User: The target is a DUF6233 domain-containing protein from Streptomyces.

Target sequence: MNDLPADLPRLHVIRTWLDLQLQTVDEAIRAAEQQAEEDAAAPGWWVQWRRRRIGRPRTGVLHRTGCWLPGTPDLTATELVAALAEHGDRIETCPVCQPDRPEA

Starting minibinder: SREPRRKFLGLLRFMIEHLGNGDISGEEFIREARVIRRLLIKLARRGESRSAMEIIRELIQIIRENIGRMSPENKRTLREVIRMLREAYREVSQ

Predicted complex (target, then binder):
């Protein structure tokens, strides 16, 4: 859809308007990126350690903020990566909140 | 997903697997079942009583399909949860 005027003054008005819209979008992107960084730094996960059994290592269930099951998020993304590196073979994901694992 | 039915059924299957494996106790199973009950009652109060009733029937059916393979202790736990779910069914059907 190219319905542009041919005269220079109207083209300049359009360009100025587009520049202003682009600035607005750029500011929204920067704000969203900052919010994502702040969210990633906040605790957003917890491990529900299951019952201790003689002769077996404890198993756990990984949850994230918003899960139906009660819990207090106490792991940031960085702490979760460390917990998974140490205990990951004994940690399953909760089927309700279905947490994604962060990249190592 | 945003589909509550899938989450309820998935959670109960997950709980039954871990009860059978000994990874959770009957007491832990019952505590998690109470969360399920509470959420089903909330679902009904939001105007979704039919969905809550259908989900409860499916949850009871899942328990019935698994109870025969359970230890006597786990059978008692599952029968307790069936009673809880039947009570919830009557409550949400009002």
């Amino acid at each position: 859809m190219n319905d542009l005027p041919a005269d220079l003054p109207r083209l300049h008005v359009i360009r100025t308007w587009l520049d202003l819209q682009l600035q607005t979008v750029d500011e929204a992107i920067r704000a969203a990126e900052q919010q994502a960084e702040e969210d990633a730094a906040a605790p957003g996960w917890w491990v529900q350690w299951r019952r201790r059994r003689i002769g077996r290592p404890r198993t756990g269930v990984l949850h994230r903020t918003g899960c139906w099951l009660p819990g207090t998020p106490d792991l940031t993304a960085t702490e979760l990566v460390a917990a998974l590196a140490e205990h990951g073979d004994r940690i399953e994901t909760c089927p309700v909140c279905q947490p994604d694992r962060p990249e190592a | 997903s945003r589909e509550p039915r899938r989450k309820f059924l998935g959670l109960l299957r997950f709980m039954i697997e871990h009860l059978g494996n000994g990874d959770i106790s009957g007491e832990e199973f019952i505590r998690e079942a109470r969360v399920i009950r509470r959420l089903l009652i909330k679902l009904a109060r939001r105007g979704e009583s039919r969905s809550a009733m259908e989900i409860i029937r499916e949850l009871i059916q899942i328990i019935r399909e698994n109870i025969g393979r359970m230890s006597p202790e786990n059978k008692r736990t599952l029968r307790e949860v069936i009673r809880m779910l039947r009570e919830a069914y009557r409550e949400v059907s009002q």

Reply: Every structure and binding outcome here is a prediction; none comes from measurement.

User: The first step changes the binder's lysine 7 to tyrosine. This lysine, in helix 1, rests against the target's Trp68 and Val96. Should the mutation go into the affinity-maturation round?

Reply: No; it is predicted to undermine binding severely. The variant has no reliable placement on the target, perhaps because a rigid ring cannot fit where the slender lysine lies. The starting design remains the template, the best design so far, on which each mutation is made.

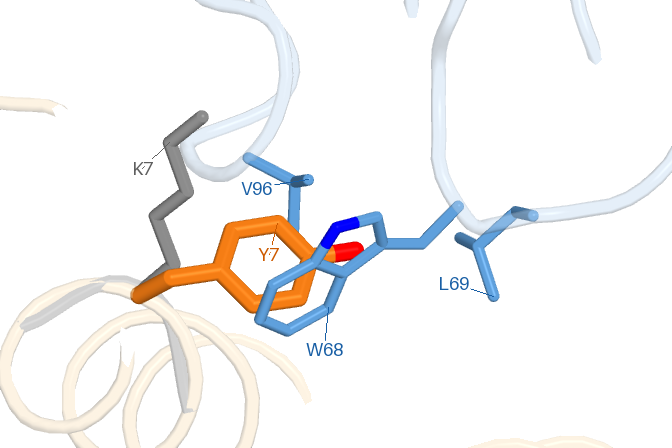
Lysine 7 (gray) to tyrosine (orange), overlaid on the template's pose, with target residues Trp68, Leu69 and Val96 in blue. Throughout, dashed lines are the polar contacts of just the one model drawn; the text counts only contacts that most of the models share.

User: At that same contact, is lysine 7 to arginine likely to gain or lose affinity?

Reply: It is predicted to lose affinity, so lysine stays. Arg7 still touches the target's Trp68 but no longer Val96. Both side chains are positive, which suggests that shape matters here and charge alone is not enough.

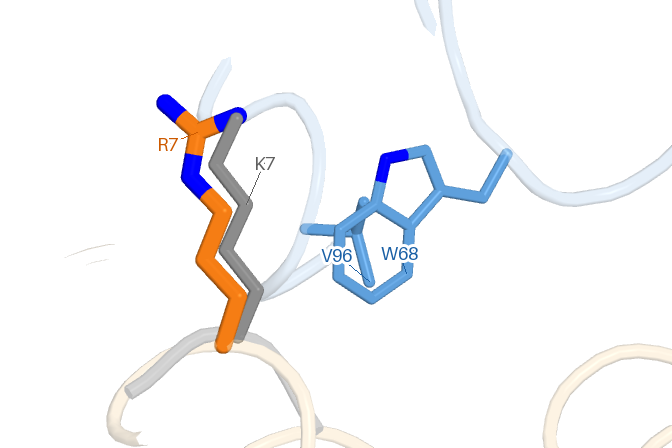
Lysine 7 to arginine, with the target's Trp68 and Val96.

User: The binder's Glu28, in helix 2, has no consistent contact with the target. Any binding penalty from glutamate 28 to tyrosine?

Reply: Yes, a large predicted penalty, and the template is unchanged. The docking becomes uncertain, which direct contacts do not explain. Possibly the negative charge helps at a distance, since the nearby target loop is rich in arginine.

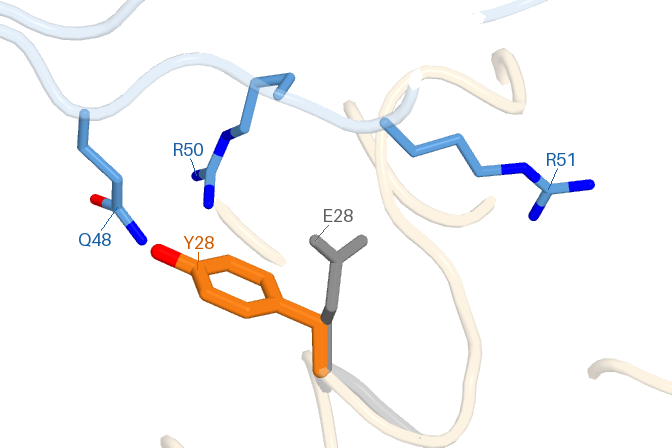
Glutamate 28 to tyrosine, overlaid on the template's pose, with the target's Gln48, Arg50 and Arg51.

User: Back at the binder lysine that lies against the target's Trp68 and Val96, should lysine 7 to tryptophan go forward?

Reply: No; modelled binding suffers badly, and no dependable complex emerges. As with tyrosine, a broad aromatic ring seems a poor substitute for a narrow, flexible chain with a charged tip.

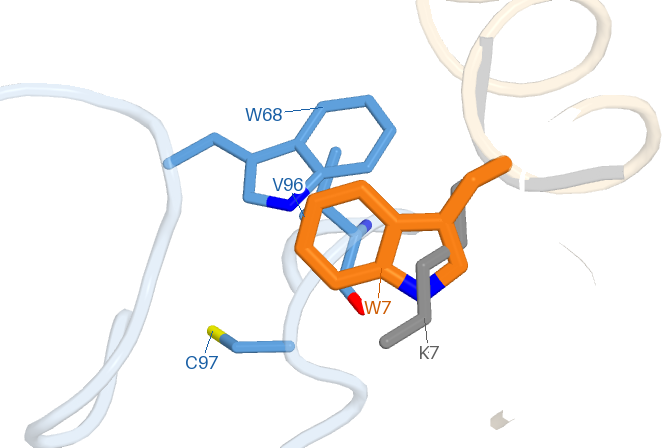
Lysine 7 to tryptophan, superimposed on the template's pose, with the target's Trp68, Val96 and Cys97.

User: Phe14, in the binder's helix 1, sits against the target's Val61 and Pro95. Assess whether phenylalanine 14 to methionine is likely to gain or lose affinity.

Reply: A large gain is predicted, and this variant becomes the template. Met14 keeps both contacts and also reaches the target's Glu92, although the binder's Glu32 stops touching the target's Leu69. Methionine is hydrophobic but can bend, so it probably follows this surface better than a flat ring does.

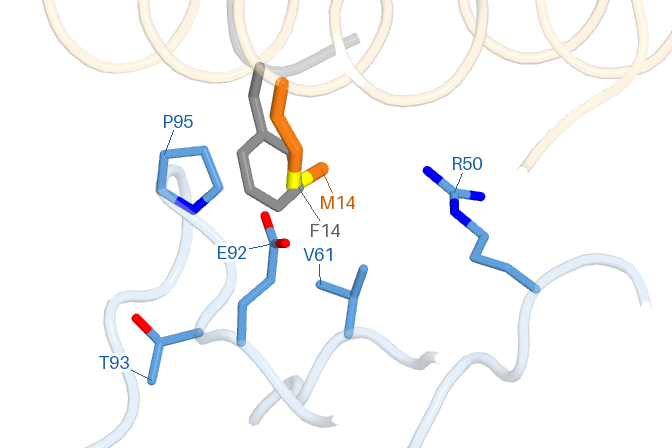
Phenylalanine 14 to methionine, with target residues including Val61, Glu92 and Pro95.

User: The binder's loop residue Asp23 makes a backbone-to-backbone hydrogen bond with the target's Arg51 and a salt bridge with its Arg53. Any penalty from aspartate 23 to tyrosine?

Reply: Yes, a penalty is predicted, so aspartate stays. Tyr23 keeps the backbone bond and lies against the target's Arg50, Arg53 and Thr59, but the salt bridge goes, as does the contact between binder Met14 and target Glu92. The added packing apparently cannot replace a negative charge among these arginines.

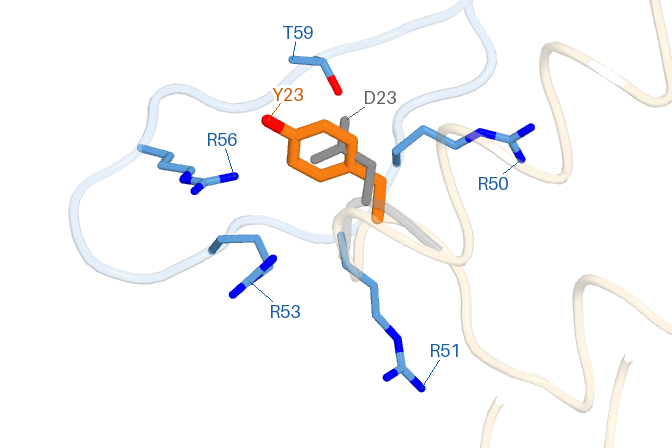
Aspartate 23 to tyrosine, with the target's Arg50, Arg51, Arg53, Arg56 and Thr59.

User: Starting from that same backbone bond and salt bridge, should aspartate 23 to glutamate go into the maturation round?

Reply: Optional; predicted binding seems unaffected, and the template keeps aspartate. Glu23 preserves both interactions, touches the target's Arg50 and Arg53, and hydrogen-bonds to its Thr59. Set beside the tyrosine result, this suggests that charge matters more here than extra contacts.

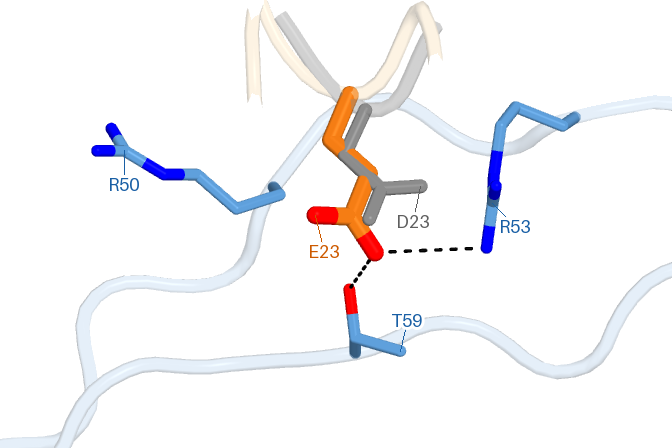
Aspartate 23 to glutamate, with the target's Arg50, Arg53 and Thr59.

User: Pro4, early in the binder's helix 1, only grazes the target's Trp68. Would proline 4 to glutamate gain or lose affinity?

Reply: Likely neither; computed affinity holds, and the template stays as it is. Glu4 is just as marginal a neighbor of that tryptophan, so the position is probably too peripheral for this change to matter.

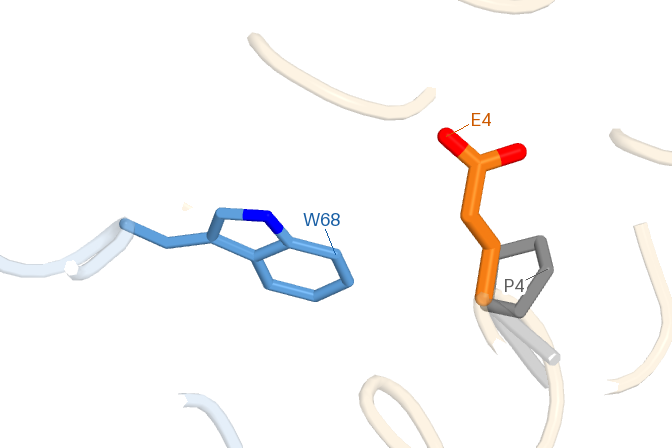
Proline 4 to glutamate, with the target's Trp68.

User: Ile24, in the binder's loop, leans on the target's Arg50. Any binding penalty from isoleucine 24 to leucine?

Reply: None is predicted, and no bonus either, so isoleucine remains. Leu24 meets the same arginine, while binder Asp23 gains a hydrogen bond to target Thr59 and binder Ser25 touches target Arg51. These two hydrophobic side chains of equal size appear to do the same job.

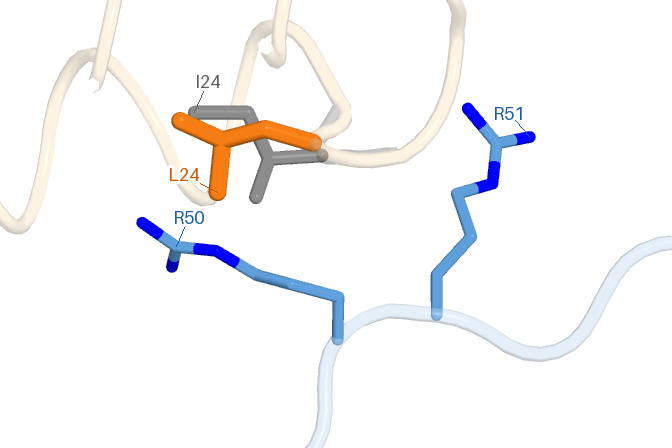
Isoleucine 24 to leucine, with the target's Arg50 and Arg51.

User: Leu11, in the binder's helix 1, nestles against the target's Leu69 and Val96. Should leucine 11 to histidine be carried forward?

Reply: No; it is expected to weaken binding greatly. His11 touches the same two residues, and binder Asn21 gains a backbone hydrogen bond to target Arg56. The likely cost is burying a polar ring against hydrocarbon side chains that offer it no hydrogen bonds. A contact can persist while its chemistry worsens.

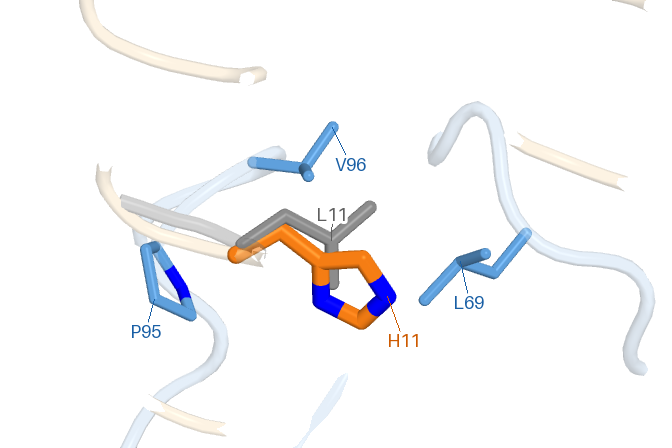
Leucine 11 to histidine, with the target's Leu69, Pro95 and Val96.

User: The binder's Ser51, in helix 3, makes no lasting target contact. Is serine 51 to glutamate likely to gain or lose affinity?

Reply: Likely neither; predicted affinity is about level, and the mutation is not adopted. Glu51 also stays clear of the target, presumably too far away for its charge to count.

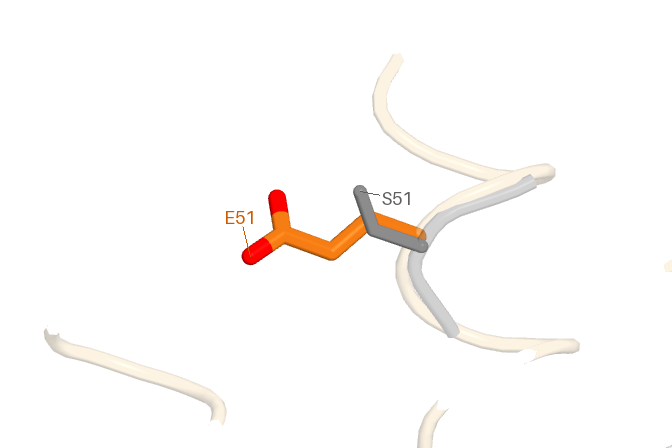
Serine 51 to glutamate, with no target residue near enough to draw.

User: Phe8, in the binder's helix 1, presses against the target's Trp68. Any penalty from phenylalanine 8 to arginine?

Reply: Yes, a heavy one in the prediction, so phenylalanine stays. The variant cannot be placed on the target with confidence. Packing between the two aromatic side chains may be an anchor that charged arginine cannot reproduce.

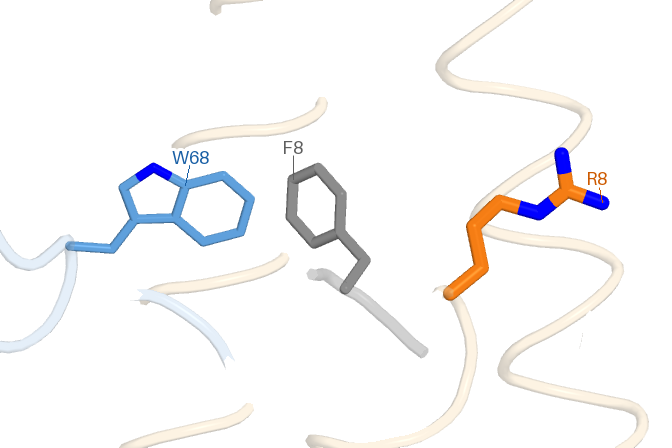
Phenylalanine 8 to arginine, overlaid on the template's pose, with the target's Trp68.

User: In the template, His18 of helix 1 hydrogen-bonds to the target's Arg50 and Glu92. Should histidine 18 to arginine go into the maturation round?

Reply: No; computed binding falls sharply, and the bound arrangement is unreliable. Neutral histidine can both donate and accept hydrogen bonds, which suits a spot between opposite charges. Arginine is longer and may be repelled by the target's Arg50.

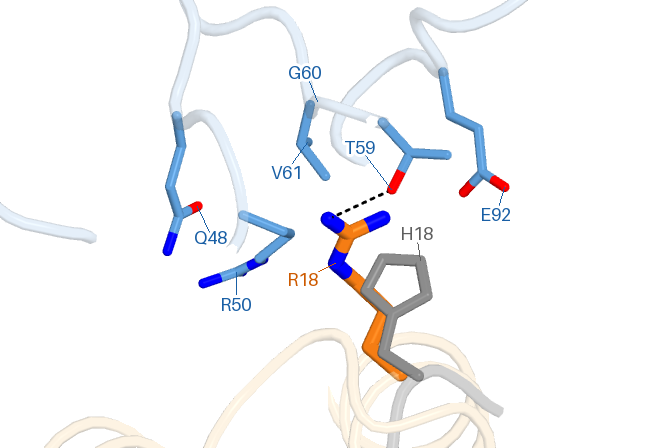
Histidine 18 to arginine, with target residues including Arg50, Val61 and Glu92.

User: For that same link between the target's Arg50 and Glu92, assess histidine 18 to lysine.

Reply: It is predicted to lose a great deal of affinity, so histidine remains. Again there is no trustworthy docking. Lysine could pair with the glutamate, but its charged amine cannot accept a hydrogen bond from the arginine, so it probably serves only half the site.

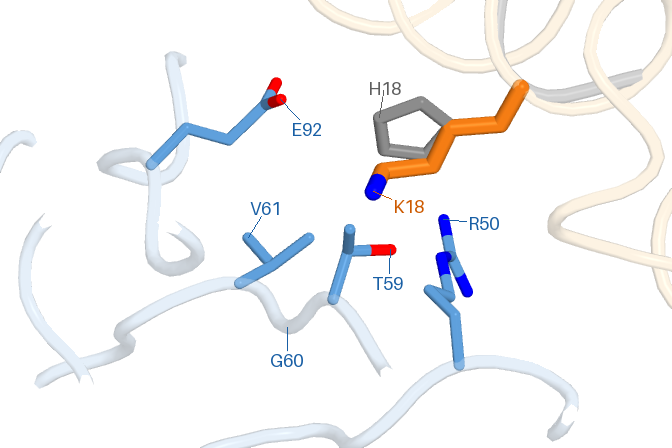
Histidine 18 to lysine, superimposed on the template's pose, with target residues including Arg50, Thr59 and Glu92.

User: The binder's Lys7 still lies along the target's Trp68 and Val96. Any binding penalty from lysine 7 to isoleucine?

Reply: Yes, a steep predicted penalty, and the template is unchanged. No convincing complex forms in the model. Isoleucine is shorter, branched and uncharged; together with the other replacements, it suggests that the site favors lysine's combination of reach, slimness and charge.

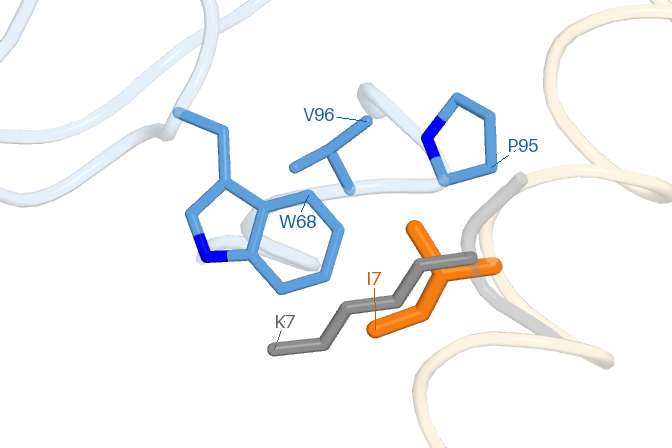
Lysine 7 to isoleucine, with the target's Trp68, Pro95 and Val96.

User: Gly22, in the binder's loop, just brushes the target's Arg51 and Arg53. Should glycine 22 to glutamate go forward?

Reply: Optional; modelled binding is about the same, and the template retains glycine. Glu22 hardly engages either arginine, so simply placing an acid near them does not appear to be enough for a gain.

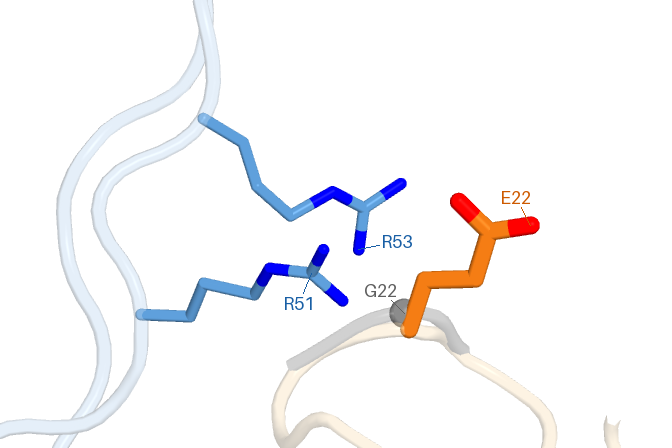
Glycine 22 to glutamate, with the target's Arg51 and Arg53.

User: Val35, in the binder's helix 2, contacts the target's Leu69. Is valine 35 to lysine likely to gain or lose affinity?

Reply: A large loss is expected, so valine stays. The binder's position on the target becomes doubtful. The mutation plausibly spoils a compact hydrophobic contact by pushing a long, charged chain against the leucine.

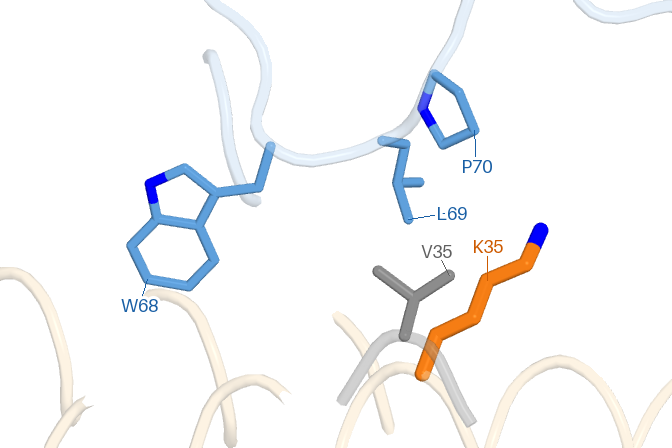
Valine 35 to lysine, with the target's Trp68, Leu69 and Pro70.

User: This step returns to the binder histidine that bonds with the target's Arg50 and Glu92. Any penalty from histidine 18 to aspartate?

Reply: Yes, a severe predicted one, so histidine is kept. Asp18 touches the target's Arg50 and forms a salt bridge with it, but the bond to Glu92 is gone. Binder Met14 and Glu17 also part from target Glu92, and binder Ile24 from target Arg50, while binder Glu32 regains target Leu69. The acid probably repels the target's glutamate, suggesting that neither charge can satisfy both partners.

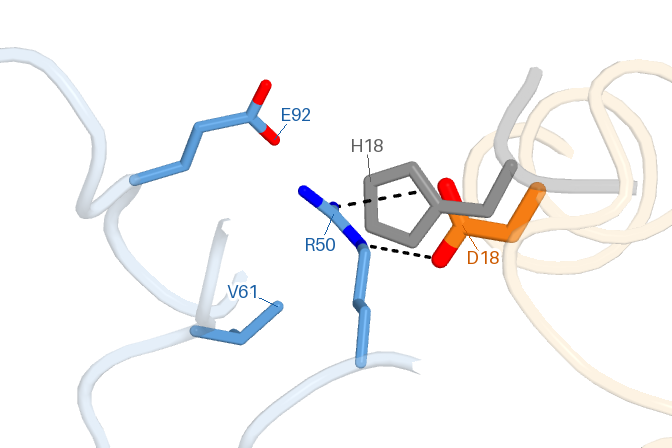
Histidine 18 to aspartate, with the target's Arg50, Val61 and Glu92.

User: Leu39, in the binder's helix 2, rests on the target's Trp68. Should leucine 39 to glutamate go into the maturation round?

Reply: Yes; it is predicted to boost binding, and it joins the template. Glu39 still lies against target Trp68, which now also meets binder Val35 and takes a hydrogen bond on its backbone from binder Arg38. The target's Leu69 gains binder Glu32 as a neighbor and loses binder Leu11. The benefit may come from helix 2 settling more favorably against this loop, since the glutamate itself forms no salt bridge with the target.

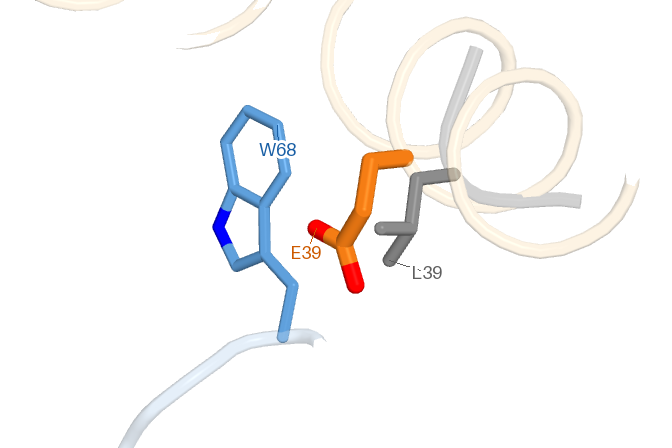
Leucine 39 to glutamate, with the target's Trp68.

User: Which design is best overall, and what does this target want from a binder?

Reply: The best carries phenylalanine 14 to methionine and leucine 39 to glutamate. It is predicted to bind far better than the start, with a confidently modelled interface.

Final sequence: SREPRRKFLGLLRMMIEHLGNGDISGEEFIREARVIRRELIKLARRGESRSAMEIIRELIQIIRENIGRMSPENKRTLREVIRMLREAYREVSQ

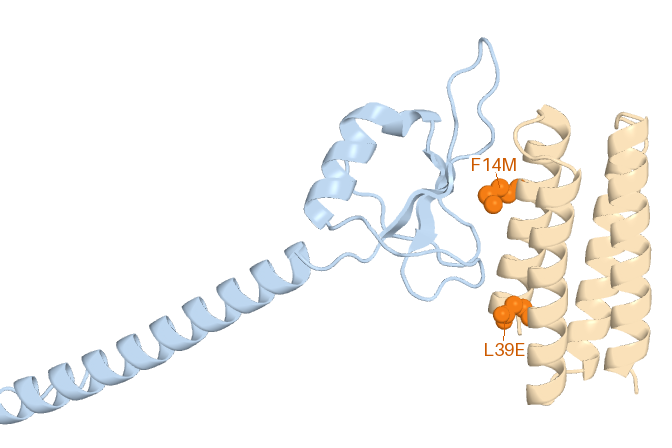
The whole final complex, with the target pale blue, the binder pale orange and the side chains that differ from the start as orange spheres.

Around the target's Trp68, Leu69 and Val96, the predictions favor a slender lysine at binder position 7, phenylalanine at 8, and hydrophobic side chains at 11 and 35, with glutamate preferred over leucine at 39. Against the target's Val61, Glu92 and Pro95, they favor flexible methionine at 14.

On the polar side, they favor histidine at 18, linking the target's Arg50 and Glu92, and isoleucine or leucine at 24. Either acid suits position 23, whose backbone bonds to target Arg51, although its salt bridge to target Arg53 is absent from the final model. Binder Glu32 pairs with the target's Gln48 and Arg50, but no step tests its importance.

The predictions disfavor rings, branching or arginine at 7, positive charge at 8 or 35, histidine at 11, either charge at 18, and tyrosine in place of the acids at 23 and 28.